Engineer: The site on this target, tRNA-specific adenosine-34 deaminase from Alphaproteobacteria, mixes greasy side chains with charged ones and exposed backbone. How does a 64-residue minibinder cover the first without stranding the polar groups?

The target is MAEARSGATSAPATEADIRFMQLAVDQAKLGDYPFGAAIVRDGHVLALAHNRTRSNGDPTAHAEMMAIRTFLQEHRPEDLRATTLYASGEPCVMCMGAIIWSGIKRLVFAASIAELATSIGQIDITARQIADATPFTSIEITGGVLAGEAMQLFQAPTP

The starting binder is MKVLPTKEQAEKLIERALEFITTEESKKSAKRLAKILESQYEAVFGPEAEDNPLVVQLREIANS

In silico complex, binder last:
């Protein structure tokens, strides 16, 4: 039997996860696109951010990237290893790569890539697929937290 | 897709954030979050942020 590499685990959402995800979803309401993120350590929110790809003229300025960058303005890079990142949308391959390289311990997301794909273009590779492809870290992934609320943001009223 | 919230929508979001940071966080964490939120909502309101009571409250916490 071949030994399998483990890149990701899963855990059930907690009541605290719902509260922190609400903050990420609220951030999404401010974004150029409706994507928001929060970084939490030991029950304390250390970064809140949203998509700024249009505002910054930077196609890499996704909510997750902005959250990591905001965190690093006030905290050391090694402090990311004890954090949870909350994302209102499942991270794309770029952001998931950044999350893995940052050593972030846990990812919680709201709307999945499959759900988002019904409303906006997505690179069709999941955060779990990316996490499973790396042999050097493990990350805990929980999805579906406030997914309905996150998806409502793509149903903006037409004038 | 909507680009920016209306003034009323933005004020609702600030109220939820203020409730969180004043009831759920330590004083140190509240100050840090208020700095982040103040900067974000100054961008949303533009010049009117200076006199917006909710942004002023964020600013007071950030400087406490």
């Amino acid at each position: 039997m071949a030994e399998a590499r483990s890149g990701a685990t899963s855990a059930p959402a907690t009541e605290a996860d719902i509260r922190f995800m609400q903050l990420a979803v609220d951030q999404a309401k401010l974004g150029d696109y409706p994507f928001g993120a929060a970084i939490v350590r030991d029950g304390h929110v250390l970064a809140l951010a949203h998509n700024r790809t249009r505002s910054n003229g930077d196609p890499t300025a996704h909510a997750e990237m902005m959250a990591i960058r905001t965190f690093l303005q006030e905290h050391r890079p090694e402090d990311l290893r004890a954090t949870t990142l909350y994302a209102s949308g499942e991270p794309c391959v770029m952001c998931m790569g950044a999350i893995i390289w940052s050593g972030i311990k846990r990812l919680v997301f709201a709307a999945s890539i499959a759900e988002l794909a019904t409303s906006i273009g997505q690179i069709d590779i999941t955060a779990r697929q990316i996490a499973d492809a790396t042999p050097f870290t493990s990350i805990e992934i929980t999805g579906g937290v406030l997914a309905g609320e996150a998806m409502q943001l793509f149903q903006a009223p037409t004038p | 897709m909507k680009v920016l919230p209306t003034k009323e929508q933005a004020e609702k979001l600030i109220e939820r954030a203020l409730e969180f940071i004043t009831t759920e966080e330590s004083k140190k964490s509240a100050k840090r979050l208020a700095k982040i939120l103040e900067s974000q909502y100054e961008a949303v309101f533009g010049p009117e942020a200076e006199d917006n009571p909710l942004v002023v409250q964020l600013r007071e916490i950030a400087n406490s």

Analyst: It lays two helices and their loops across the target's helix and strand residues. All structures and outcomes here are computed predictions about the interface, not measurements.

Engineer: Binder F20 rests on target F20, L23 and V45, S29 hydrogen-bonds to target H44, and R32 lies against target L46. Does F20→V/S29→M/R32→H hurt or help?

Analyst: It hurts predicted binding badly, and no reliable pose emerges. Shrinking the aromatic may cost hydrophobic contact, but the three replacements can't be separated. The start remains the baseline.

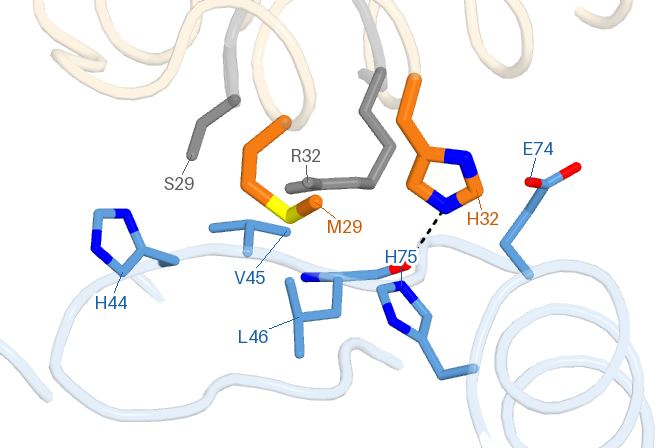
S29→M and R32→H near target H44, L46 and E74, with old side chains gray, new ones orange and target residues blue. These views use one predicted model apiece and draw its polar contacts as dashes; the description keeps to bonds found in a majority of the models.

Engineer: Binder R16 touches target Q22 and forms a salt bridge with D26, close to positive K29. Binder E25 hydrogen-bonds to target H44 and the V45 backbone, while binder V44 grazes target L30. After R16→N/E25→T/V44→I, how well does it bind?

Analyst: Probably less well, and its placement becomes uncertain. Losing two long, charged side chains could explain that, though neither is tested alone.

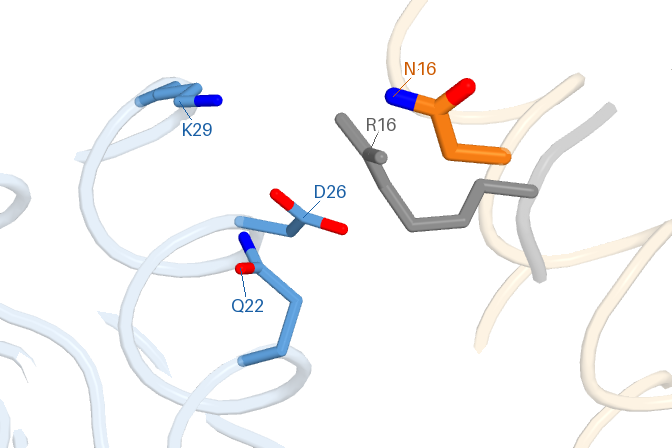
R16→N beside target Q22, D26 and K29.

Engineer: Take S29→I alone, at the helix 2 serine bonded to target H44. Is this mutant a weaker or stronger partner?

Analyst: Stronger, the prediction suggests. Isoleucine packs against target H44 and L46, and covering their ring and aliphatic surfaces is likely worth more than the serine's hydrogen bond. This becomes the baseline.

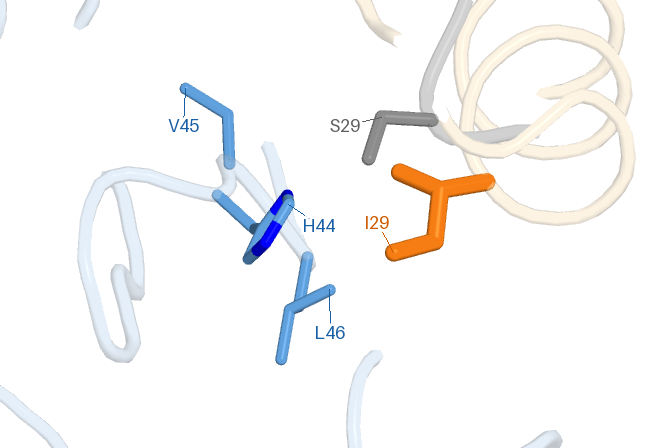
S29→I beside target H44, V45 and L46.

Engineer: In the binder's N-terminal loop, K2 lies against target D32. Does K2→E hurt or help?

Analyst: It hurts predicted binding greatly. The glutamate keeps no lasting contact, plausibly because the aspartate repels it. Binder E24 gains packing on target H44, but we keep the baseline.

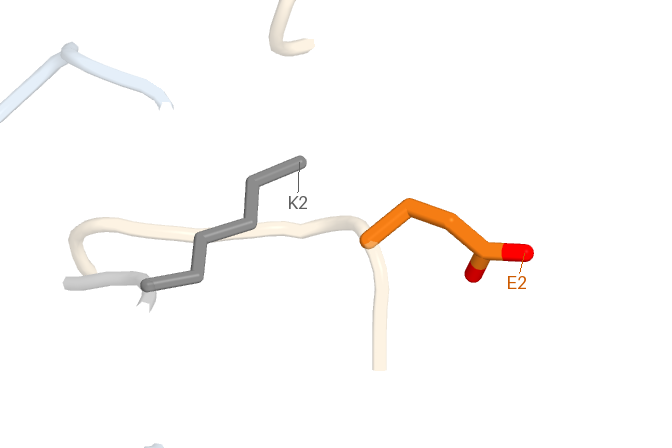
K2→E, with no target residue near enough to draw.

Engineer: Binder F20 now covers target R19, F20, L23 and V45. E24 hydrogen-bonds to target H44, and L37 sits on target L48. How does F20→M/E24→Q/L37→N fare?

Analyst: It probably binds far less well, with no dependable pose. The mutant gives up a ring, a charge and a hydrophobic side chain together, so the blame can't be assigned.

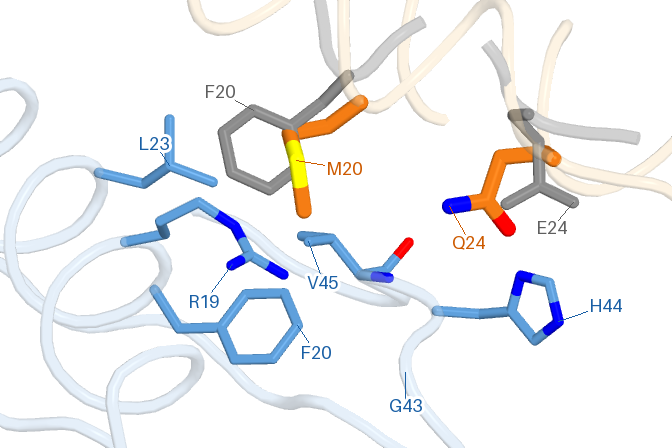
F20→M and E24→Q near target R19, F20, L23, H44 and V45.

Engineer: Binder Q40, in helix 2, hydrogen-bonds to target Q27 and the L48 backbone and leans on H50. Is Q40→N weaker or stronger?

Analyst: Much weaker in the model, which can't place it confidently. Asparagine keeps the amide but is one carbon shorter, so it may be unable to reach both partners.

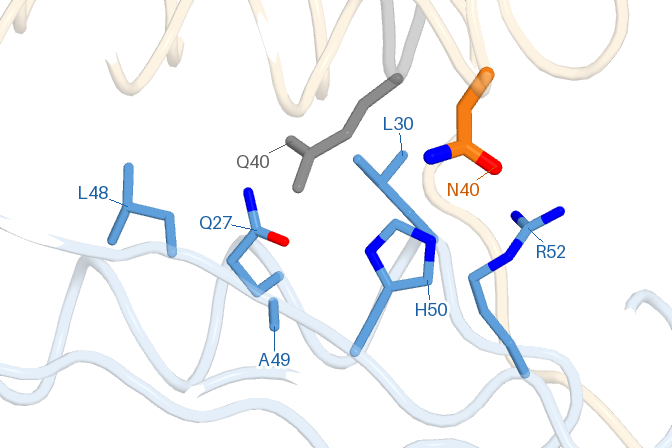
Q40→N overlaid near target Q27, L48 and H50.

Engineer: In this baseline, binder R32 lies along target E74. Does R32→F hurt or help?

Analyst: It hurts severely by prediction, leaving the pose unresolved. A rigid, nonpolar ring probably suits that acidic neighbor less than a flexible cation does.

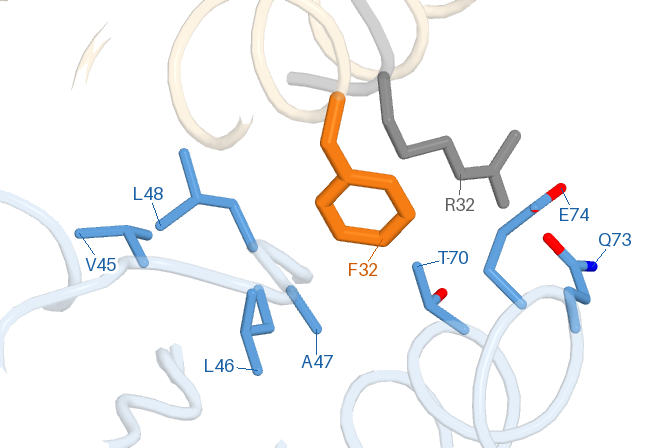
R32→F overlaid near target L46, T70, Q73 and E74.

Engineer: Binder K2 touches target D32, L4 has no consistent partner, and R16 meets target Q22 and D26, near K29. How well does K2→M/L4→I/R16→Y bind?

Analyst: Probably far less well, and no convincing arrangement appears. Two positive charges vanish from beside target aspartates, a plausible cause that this combination can't establish.

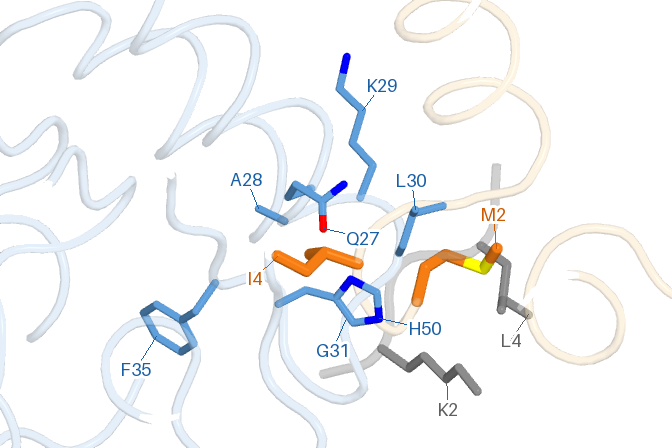
K2→M and L4→I overlaid near target K29, L30 and G31.

Engineer: Is F20→L, in binder helix 1 against target R19, F20, L23 and V45, weaker or stronger?

Analyst: Weaker, as predicted. Leucine holds target L23 and V45 but loses R19 and F20. Hydrophobicity alone seems insufficient, and the broad ring may be needed to span the patch.

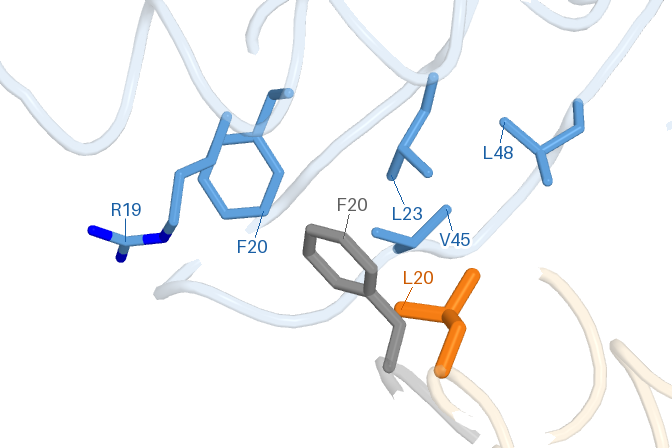
F20→L among target R19, F20, L23 and V45.

Engineer: Does R32→E, at the binder arginine beside target E74, hurt or help?

Analyst: It hurts predicted binding sharply. The glutamate still touches E74, putting two negative charges together. That repulsion likely outweighs the added packing of binder P5 on target L30 and binder E24 on target H44.

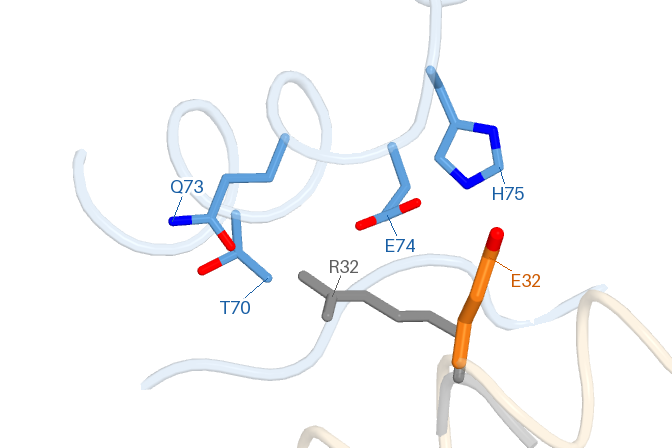
R32→E beside target T70, Q73, E74 and H75.

Engineer: Binder V3, in the N-terminal loop, only brushes target K29 and A156. After V3→F, how well does it bind?

Analyst: Probably much less well. The ring merely skims target L153, while binder K2 leaves target D32 and binder L33 leaves target L48. The extra bulk may displace the binder without finding a pocket.

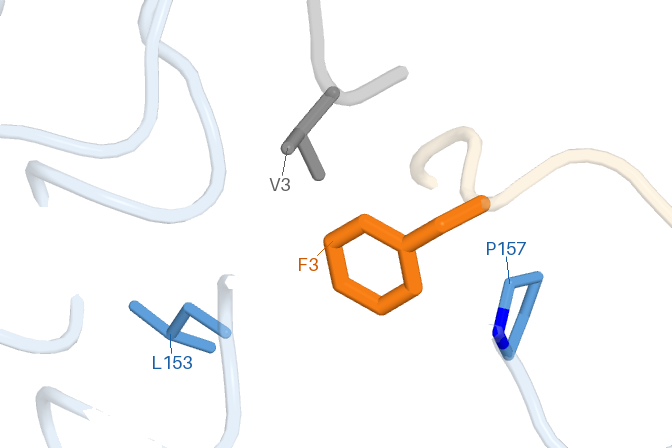
V3→F near target L153 and P157.

Engineer: Binder I36, in helix 2, packs against target T70. Is I36→F weaker or stronger?

Analyst: Far weaker, the modelling suggests, with no trustworthy pose. There may be too little room for a ring where isoleucine fits.

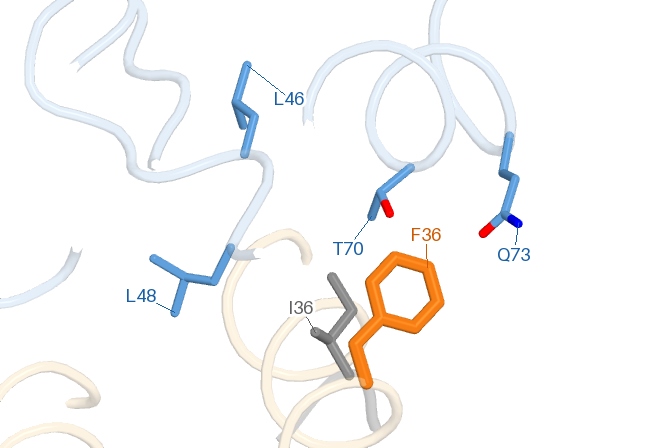
I36→F overlaid near target L46, L48, T70 and Q73.

Engineer: Binder I29 covers target H44 and L46, R32 meets target E74, and Y41 rests on target L30. Does I29→S/R32→F/Y41→L hurt or help?

Analyst: It hurts heavily in the prediction. Serine hardly reaches target L46 and H75, phenylalanine lies on T70, Q73 and E74, and leucine has no stable contact. Binder L37 and Q40 also lose their hold on target L48, so helix 2 seems to loosen. That fits the earlier single replacements at 29 and 32 and leaves Y41's share unknown.

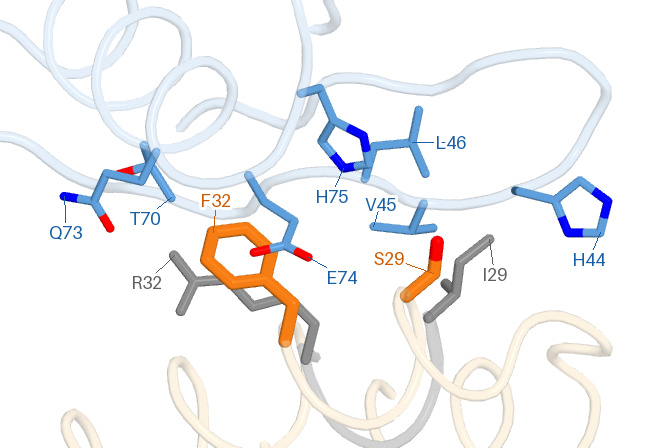
I29→S and R32→F near target H44, L46, T70, Q73 and E74.

Engineer: Binder L37 sits on target L48. How well does L37→K bind?

Analyst: Probably far less well, and the model finds no secure placement. A charge against that leucine would likely shed water without gaining a partner, which also fits the earlier mutant carrying polar asparagine here.

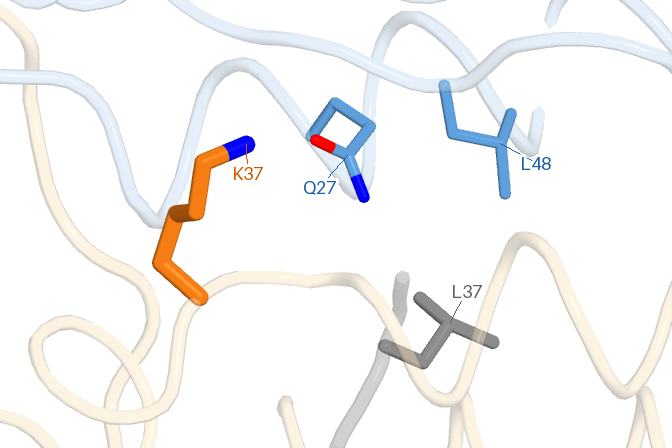
L37→K overlaid near target Q27 and L48.

Engineer: Binder M1 grazes target P34 and A156, E19 has no regular partner, and Q40 bridges target Q27 and the L48 backbone beside H50. Is M1→L/E19→Y/Q40→N weaker or stronger?

Analyst: Much weaker by prediction, with an uncertain pose. Q40→N does that alone, so we learn little about the other two replacements.

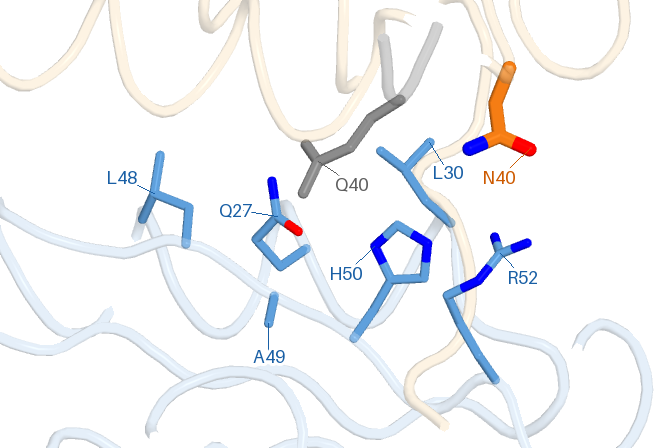
Q40→N overlaid beside target Q27, L48 and H50.

Engineer: Does F20→G, at the binder ring covering target R19, F20, L23 and V45, hurt or help?

Analyst: It hurts the computed binding greatly, and no clear pose remains. Glycine offers no side chain to cover the patch, and its flexibility may also unsettle helix 1.

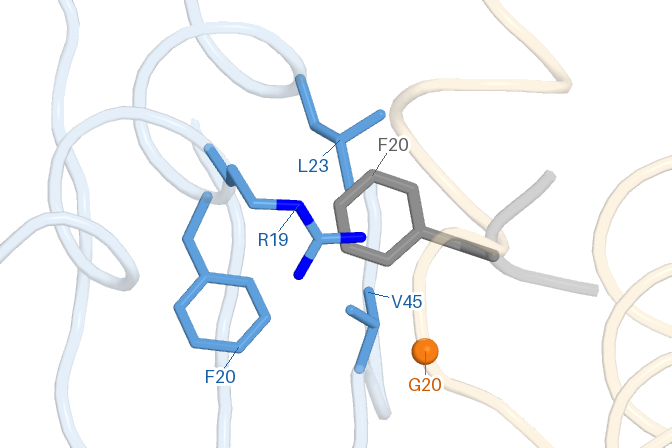
F20→G overlaid near target R19, F20, L23 and V45.

Engineer: Binder M1 lightly touches target P34 and A156, V3 brushes target K29 and A156, and L13 in helix 1 packs on target D26 and K29. After M1→Y/V3→N/L13→V, how well does it bind?

Analyst: Probably better, and this becomes the baseline. Y1 packs against target Y33, P34 and T158, and its backbone hydrogen-bonds to R54. N3 hydrogen-bonds to the backbone of target A28, K29 and G31, and pairs backbone to backbone with D32. V13 keeps the leucine's partners and adds target L30.

Binder P5 also settles on target L30, while binder K2 and L37 lose their packing on target D32 and L48. Anchoring the loosely held N-terminus is a likely explanation, but no single replacement can take the credit.

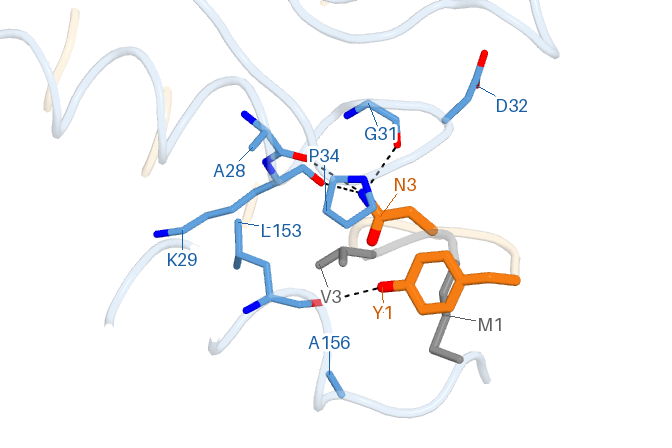
M1→Y and V3→N near target A28, K29, G31, D32 and P34.

Engineer: Binder R32 now hydrogen-bonds to target Q73 as well as touching E74. Is R32→F weaker or stronger on this baseline?

Analyst: Far weaker, the model indicates. The ring packs only on target T70 and can't replace the hydrogen bond. Distant contacts suffer too: binder Y1 loses its bond to target R54, and N3 its bonds to target A28 and K29, suggesting that the whole binder shifts.

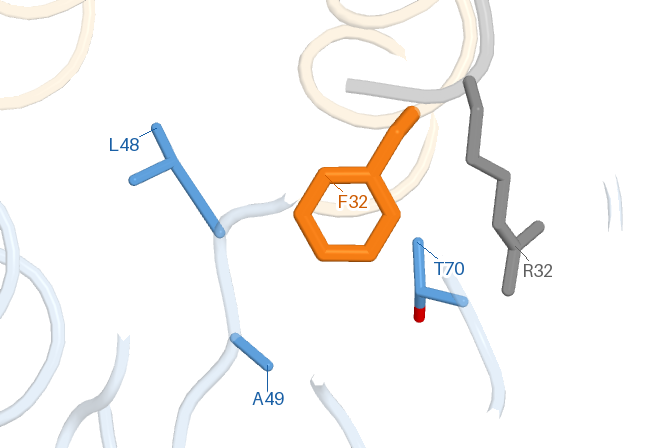
R32→F near target L48, A49 and T70.

Engineer: Binder E24, in the loop between the helices, hydrogen-bonds to target H44. Does E24→D hurt or help?

Analyst: It hurts predicted binding. Aspartate keeps the bond and packs on H44, and binder R16 reaches target L23. Binder R32 trades its bond to target Q73 for a salt bridge with E74 and contact with H75. These contacts don't readily explain the decline. The baseline stays.

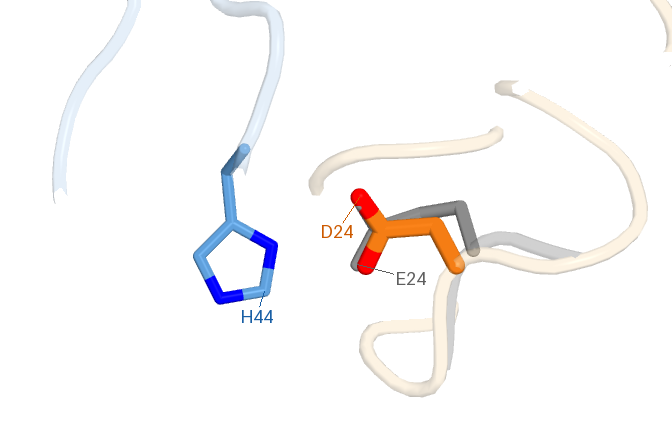
E24→D beside target H44.

Engineer: Which design comes out best overall?

Analyst: The one carrying S29→I and M1→Y/V3→N/L13→V. Its interface is modelled with confidence, and it is predicted to bind far better than the start.

Its sequence is YKNLPTKEQAEKVIERALEFITTEESKKIAKRLAKILESQYEAVFGPEAEDNPLVVQLREIANS

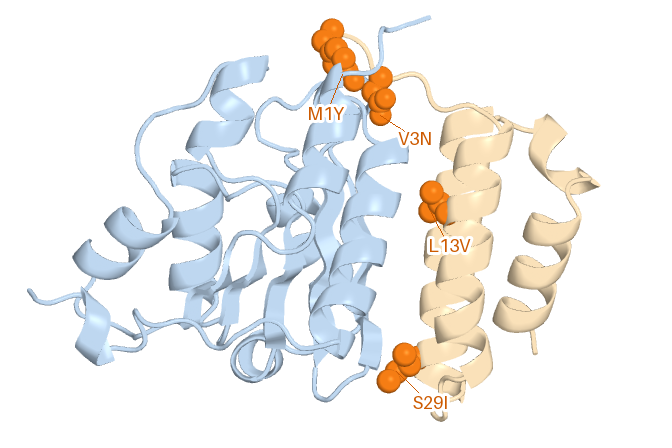
The final complex, with the target pale blue, the binder pale orange and side chains changed from the start as orange spheres.

Engineer: So what does this target want from a binder?

Analyst: The predictions favor hydrophobic side chains of well-matched size: binder F20 over target R19, F20 and L23, I29 against target H44 and L46, and I36 on target T70. Binder L33 covers target V45 and L48, though it is never varied.

Among polar groups, they favor glutamine at binder 40 to reach target Q27 and the L48 backbone, arginine at 32 beside target Q73 and E74, and glutamate at 24 by target H44. Binder R16 supplies a salt bridge to target D26, but its value is never isolated. Binder Y1, N3 and V13 are favored as a set, with tyrosine on target Y33 and P34, asparagine bonding to exposed backbone, and valine against the target helix.

They disfavor acids at binder 2 and 32, phenylalanine at 3, 32 or 36, lysine at 37, and smaller side chains at 20, 24 or 40, even when the chemistry stays similar.